Student: The site on this NusG-like N-terminal domain-containing protein from Segatella copri features a loop methionine between an isoleucine and a proline.

The target sequence: MIQPDNEESWYAFKIFFGKGKPIKAYFVAKGIEHIYDVKQEYWDKNKKKSLVKEVPIMPSLILFRTTRTEAEEIERKFLNKVMLYRGKNSENLKEPSKISEREVKSSIL

The starting 94-residue minibinder: QKKKDEKFFNALLNLLADEDADEKELEKQKKELGKSIKNYKSIKSLKDLKKLVKKQVDRYFKENGIDGSPQIKKMATDSLNIDVEEIWKEYVEQ

This is the structural model for those sequences.
């Protein structure tokens, strides 16, 4: 049965130190849209040209786009390696925090 | 006590460093982060440590040109504070 929480949205995992490679590999293997790095262009005075480097948004954080159900399933699969971010605003509800498409695009670029 | 302080400082540096960087780049990142946290021995409470973490998140976003929304900055700070609380607990209990 298809549930309302099968809509895709952006979520965030906290990555515990030293535990990030499995989830990054999983996202790639499953074709799950995710963002860990941003590309940062800089001018190299010695080479007199623009270069690009990739910088994590924050090393402990990865954004990804799934359904709520899938996000929670992945969290269980990678127990002790990641934690799904849940805001404090809901006293009796522990729903994963959603990040709007606009917010993802504006915060990354 | 000196070894205890160094263990605490190194744990903090590991939280802020990109673990996927090669060893040479990782050492450079830790050196630069160490300059930013030069007075870590003056940290006397978890509250002081969390203020430092928040300042480092703000600085990180600014230096790397990441226009982090309040929500994304909060998520970054909250995610680090989980580890920070454990590092502080281990530091003060030893």
């Amino acid at each position: 049965m298809i549930q309302p929480d099968n809509e895709e949205s952006w979520y965030a995992f906290k990555i515990f130190f030293g535990k990030g490679k499995p989830i990054k590999a999983y996202f790639v293997a499953k074709g799950i849209e995710h963002i860990y790095d941003v590309k940062q262009e800089y001018w190299d005075k010695n080479k007199k040209k623009s270069l690009v480097k990739e910088v994590p948004i924050m090393p402990s954080l990865i954004l990804f786009r799934t359904t709520r159900t899938e996000a929670e399933e992945i969290e269980r699969k990678f127990l002790n390696k990641v934690m799904l971010y849940r805001g404090k605003n809901s006293e009796n509800l522990k729903e994963p925090s959603k990040i709007s498409e606009r917010e993802v695009k504006s915060s990354i670029l | 006590q000196k070894k205890k302080d160094e263990k605490f400082f190194n744990a903090l540096l590991n939280l802020l460093a990109d673990e996927d960087a090669d060893e040479k780049e990782l050492e450079k990142q830790k050196k630069e982060l160490g300059k930013s946290i030069k007075n870590y021995k003056s940290i006397k409470s978890l509250k002081d440590l969390k203020k430092l973490v928040k300042k480092q998140v703000d600085r990180y976003f600014k230096e790397n040109g990441i226009d982090g929304s309040p929500q994304i900055k909060k998520m970054a700070t909250d995610s680090l504070n989980i580890d920070v609380e454990e590092i502080w607990k281990e530091y003060v209990e030893q």

Tutor: That methionine is target Met58. All structures here are computed, and the binding outcomes are judged from them rather than measured.

Student: Is complex formation favoured by D67N+I72H+M75I?

Tutor: Strongly disfavoured, the prediction says, with no reliable pose. Binder Met75 originally rests against target Ala12, Tyr85 and Ile99, while binder Asp67 and Ile72 touch little. Branched isoleucine may lack methionine's reach, but the replacements cannot be separated.

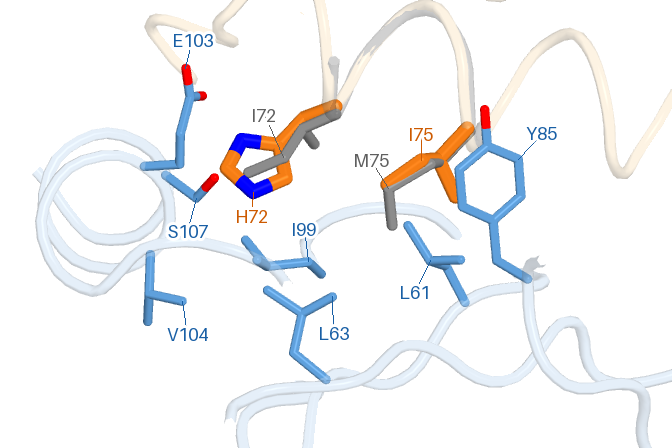
I72H+M75I near target Tyr85, Ile99 and Glu103, with old side chains gray, new ones orange and target residues blue. These views use one predicted model apiece and draw its polar contacts as dashes; the text goes by what most predictions agree on, which may be fewer bonds.

Student: Estimate how Y60L+N64V+I72Q affects binding.

Tutor: It likely impairs it severely; no convincing complex forms. Binder Tyr60 originally covers target Pro56, Ile57 and Met58 and hydrogen-bonds to Pro56's backbone, a bond leucine's side chain cannot make. Binder Asn64's contact with target Val55 may suffer too.

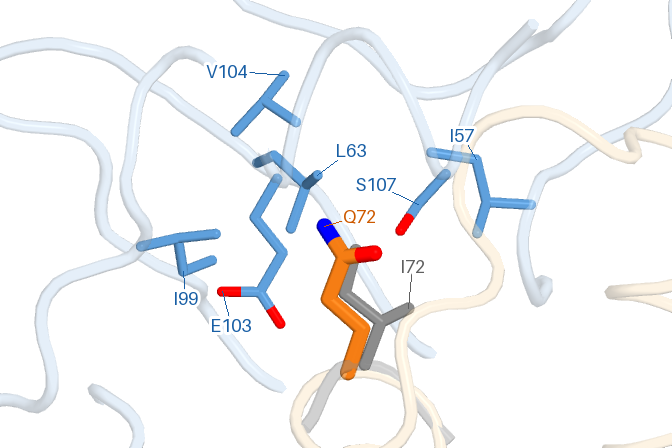
I72Q on the earlier pose, near target Ile57, Ile99 and Glu103.

Student: Is V57W+N64D+L80F favourable?

Tutor: No, it is predicted to be unfavourable. Binder Trp57 meets target Pro59 instead of Met58, and binder Asp64 loses target Gln40 and Val55. Binder Phe80 finds no lasting partner.

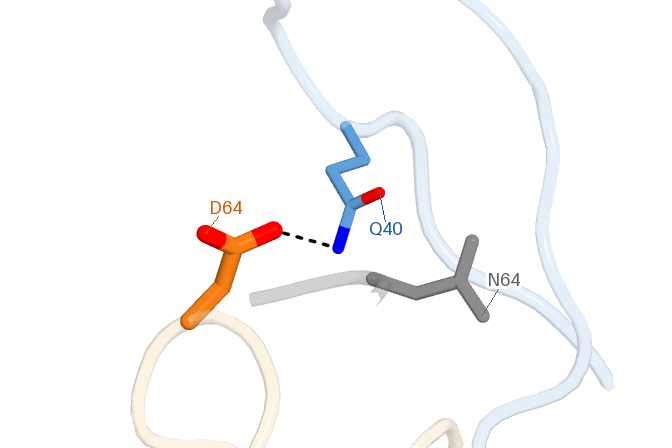
N64D near target Gln40, with the old binder laid onto the new pose.

Student: What does I66E do to the complex's strength?

Tutor: It weakens it greatly in the model, leaving no dependable pose. Binder Ile66 lies against target Val38 and Ile57, hydrophobic neighbours that presumably cannot compensate for burying a charge.

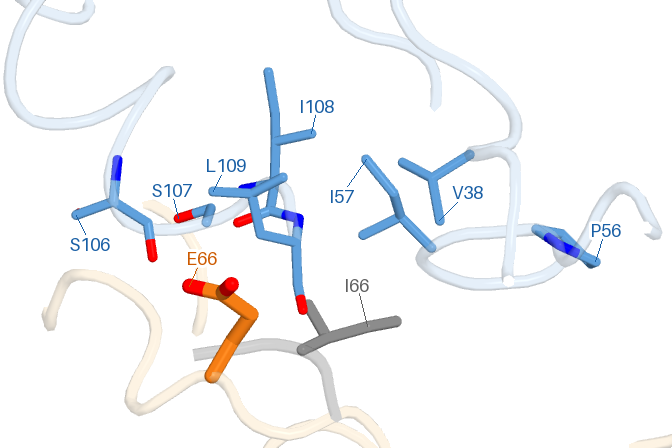
I66E beside target Val38, Ile57 and Ile108.

Student: Does the Q71L mutant bind better or worse than the baseline?

Tutor: Predicted binding is about the same, so the baseline stays. Binder residue 71 trades a hydrogen bond to target Lys98's backbone for contact with target Ile99, apparently an even exchange.

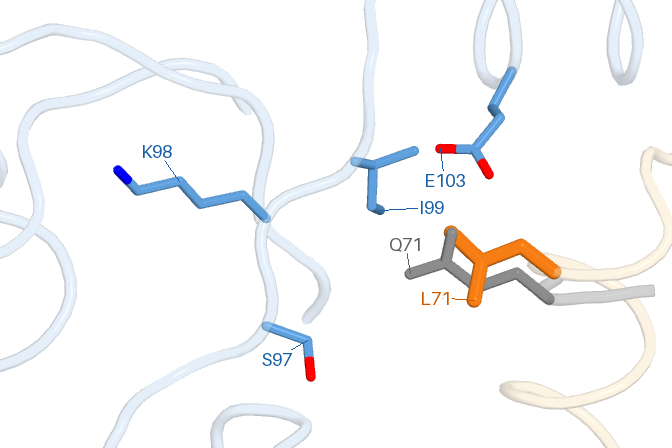
Q71L beside target Lys98, Ile99 and Glu103.

Student: Does D67S+M75E+S79E favour the complex?

Tutor: It is computed to disfavour it heavily, with no trustworthy pose. Charges replace binder Met75, in its largely nonpolar surroundings, and the small binder Ser79, against target Lys14. Either could be responsible, and D67S is not excluded.

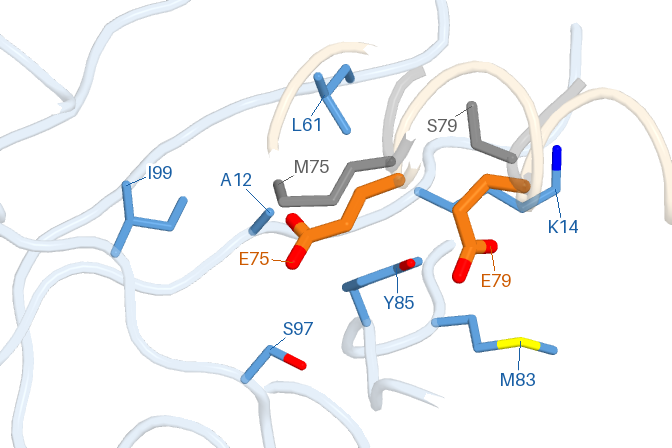
M75E+S79E on the earlier pose, near target Ala12, Lys14 and Tyr85.

Student: What is your estimate for I66L+K74M+A76S?

Tutor: It likely impairs binding badly, and placement becomes uncertain. Leucine changes the shape presented to target Val38 and Ile57, while serine adds a hydroxyl where binder Ala76 meets target Met58. Binder Lys74 only grazes target Tyr85. No single culprit emerges.

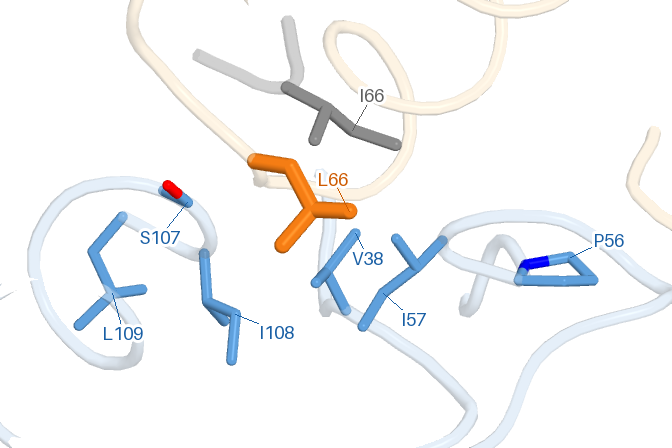
I66L on the earlier pose, near target Val38 and Ile57.

Student: Would D78R be a favourable change?

Tutor: No, highly unfavourable in the prediction, which finds no settled pose. Binder Asp78 sits against target Tyr85 and hydrogen-bonds to it. Long, positive arginine probably cannot reproduce that arrangement.

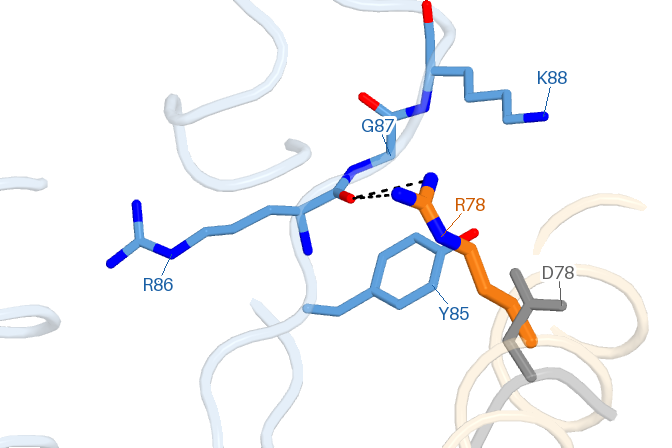
D78R near target Tyr85, Arg86 and Lys88.

Student: How does L12F+I66F+Q71L affect the complex's strength?

Tutor: It strengthens the modelled complex, and all three replacements enter the baseline. Binder Phe66 keeps target Val38 and Ile57 and adds Val55. Q71L alone is neutral and binder Phe12 makes no persistent target contact, so the ring at 66 is the plausible, unproven cause.

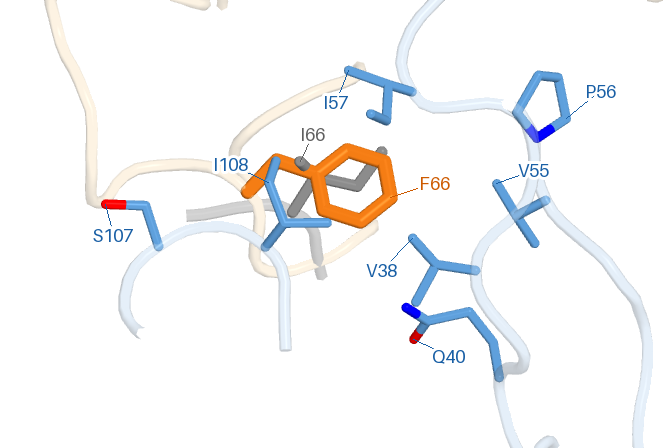
I66F among target Val38, Val55 and Ile57.

Student: Is Y60V+F61W+L80V worth ordering over that baseline?

Tutor: No, predicted binding drops sharply. Binder Val60 loses tyrosine's bond to target Pro56 and its contact with Met58. Binder Trp61 moves from target Met58 to Ile57, though binder Val80 still touches Met58. Uncovering the methionine may be costly.

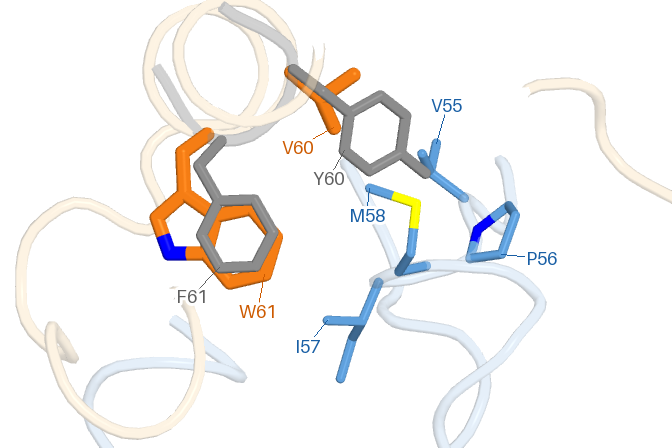
Y60V+F61W beside target Pro56, Ile57 and Met58.

Student: Is complex formation favoured by A76W?

Tutor: Strongly disfavoured, by computation. Binder Trp76 keeps target Met58 and adds Pro59 and Leu61, but binder Val57 loses Met58 and binder Asp20 loses its salt bridge to target Lys24. The bulky ring seems to push the partners out of register.

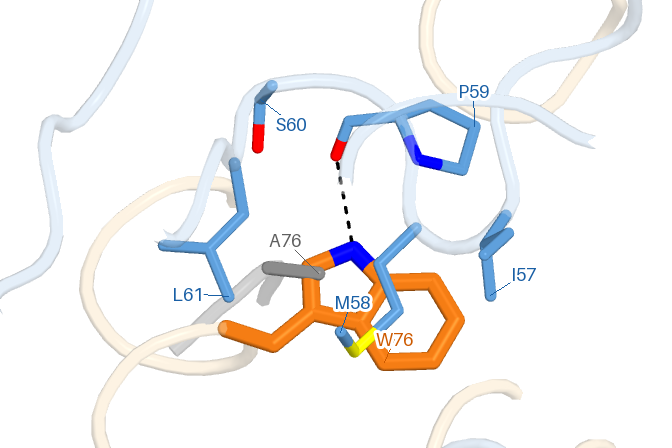
A76W against target Met58, Pro59 and Leu61.

Student: Estimate the effect of L15I+V57L+I72V.

Tutor: It likely impairs binding greatly. Binder Val72 touches target Ser107 instead of Ile99 and Ile108, binder Leu57 leaves target Met58, and binder Ile15 only brushes target Phe17. These conservative replacements together appear to loosen the hydrophobic fit.

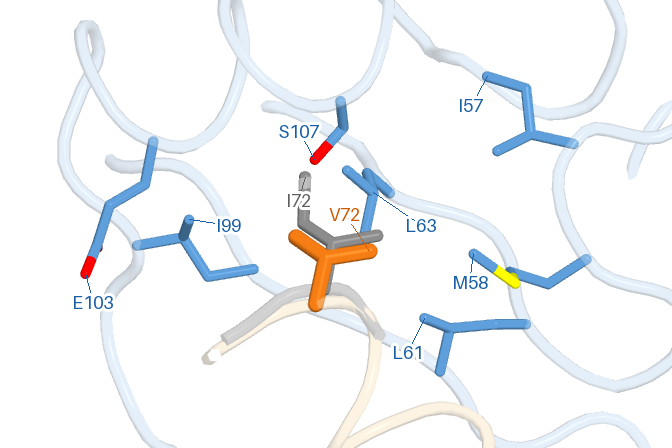
I72V near target Ile99, Glu103 and Ser107.

Student: Is D18N+K50H+D78S favourable?

Tutor: No, it is expected to be very unfavourable. Binder Ser78 loses aspartate's hydrogen bond to target Tyr85, echoing the concern with arginine. Binder Asn18 keeps target Pro56 and binder His50 makes no regular contact, though neither is cleared.

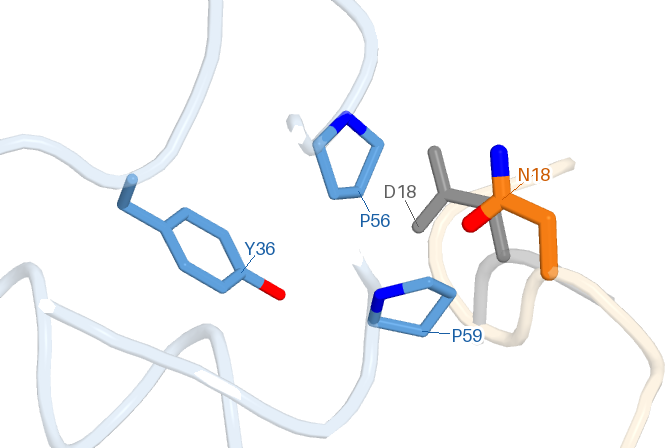
D18N near target Tyr36, Pro56 and Pro59.

Student: What does L15I alone do to the complex?

Tutor: Nothing notable to its predicted strength, and the baseline stays. The binder's contact with target Phe17 fades here, seemingly at little cost. That points toward V57L or I72V in the earlier triple mutant.

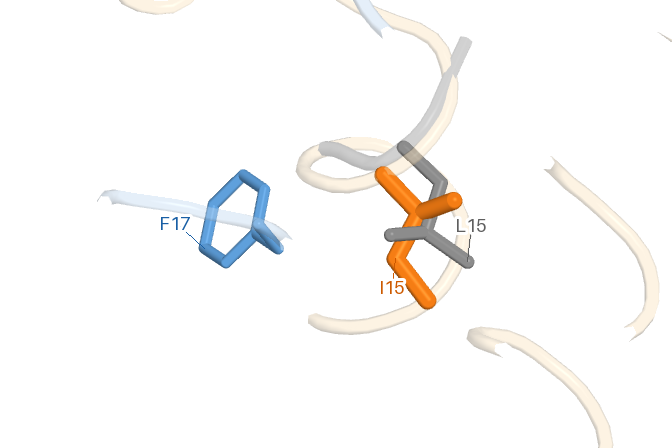
L15I beside target Phe17.

Student: Does the D18H mutant bind better or worse?

Tutor: Worse, in the model. Binder Asp18 rests on target Pro56, which histidine hardly reaches. Neighbouring binder Glu19 and Asp20 lose their bonds to target Gly18 and Lys24, suggesting that the loop shifts.

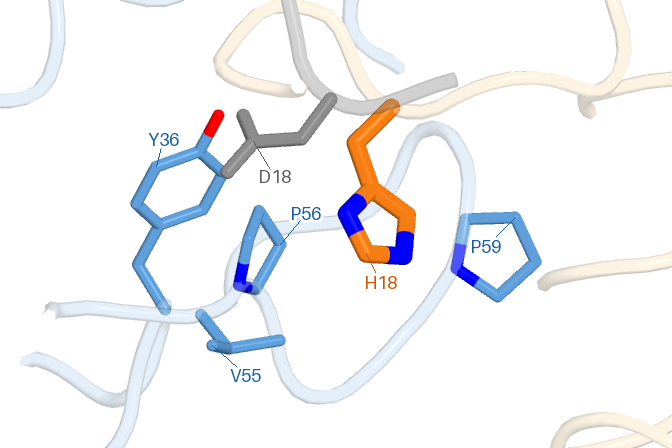
D18H near target Tyr36, Val55 and Pro56.

Student: Does F61Y favour complex formation?

Tutor: It is predicted to disfavour it. Binder Tyr61 retains target Met58 and gains a hydrogen bond to Ile57's backbone, but binder Ile72 loses target Ile99. Accommodating the hydroxyl may disturb packing elsewhere.

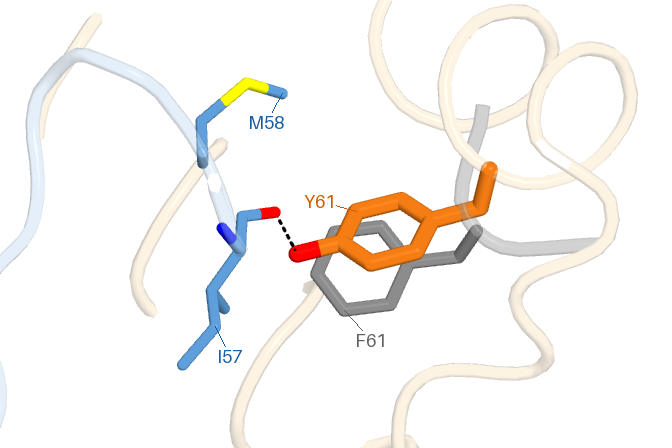
F61Y beside target Ile57 and Met58.

Student: What do you estimate for L16P?

Tutor: It likely improves binding, and joins the baseline. Binder Pro16, like the leucine, scarcely touches the target. However, binder Leu13 gains target Pro59 and binder Glu19 gains a salt bridge to target Lys24, while some nearby contacts disappear. Proline's restricted backbone may reposition the loop.

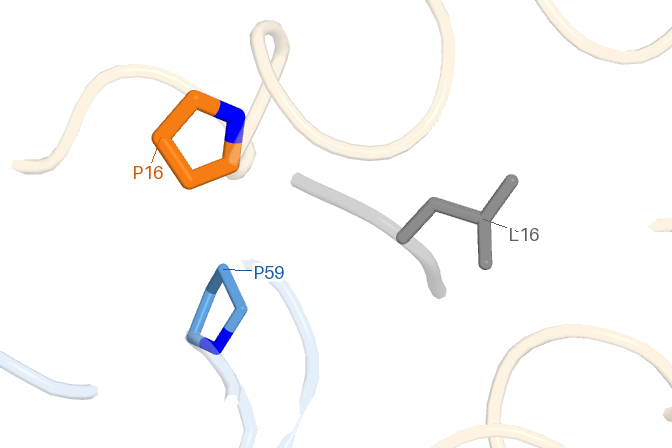
L16P near target Pro59, with the old binder laid onto the new pose.

Student: Which design is best overall?

Tutor: The one carrying L12F+L16P+I66F+Q71L, with a confidently modelled interface and far better predicted binding than the start.

Its sequence: QKKKDEKFFNAFLNLPADEDADEKELEKQKKELGKSIKNYKSIKSLKDLKKLVKKQVDRYFKENGFDGSPLIKKMATDSLNIDVEEIWKEYVEQ

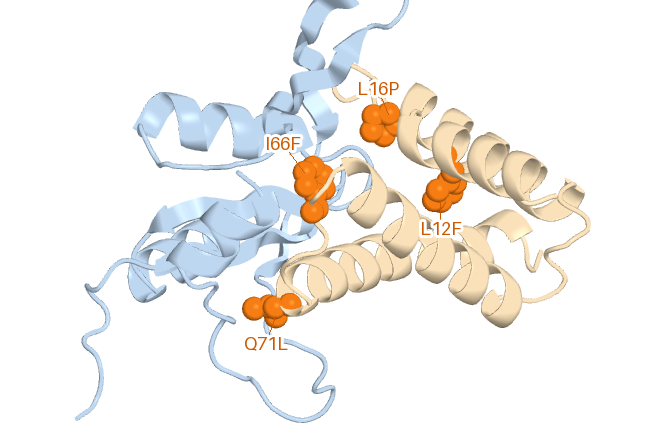
The final complex, with the target pale blue, the binder pale orange and side chains that differ from the start as orange spheres.

Student: What does this target want from a binder?

Tutor: The predictions favour a close hydrophobic fit around target Val55 to Pro59, supplied by binder Val57, Tyr60, Phe61, Phe66 and a small Ala76. Binder Ile72 and Met75 cover target Ile99, while position 71 accepts glutamine or leucine.

Polar contacts border that patch: binder Asn64 with target Gln40, binder Asp78 with target Tyr85, and binder Ser79 and Asp83 with target Lys14. Proline at binder position 16 suits the loop whose Glu19 and Asp20 meet target Lys24 and Lys21.

The predictions argue against glutamate at binder position 66, tryptophan at 76, arginine at 78, histidine at 18 and tyrosine at 61. Extra contacts at one position can cost the fit elsewhere.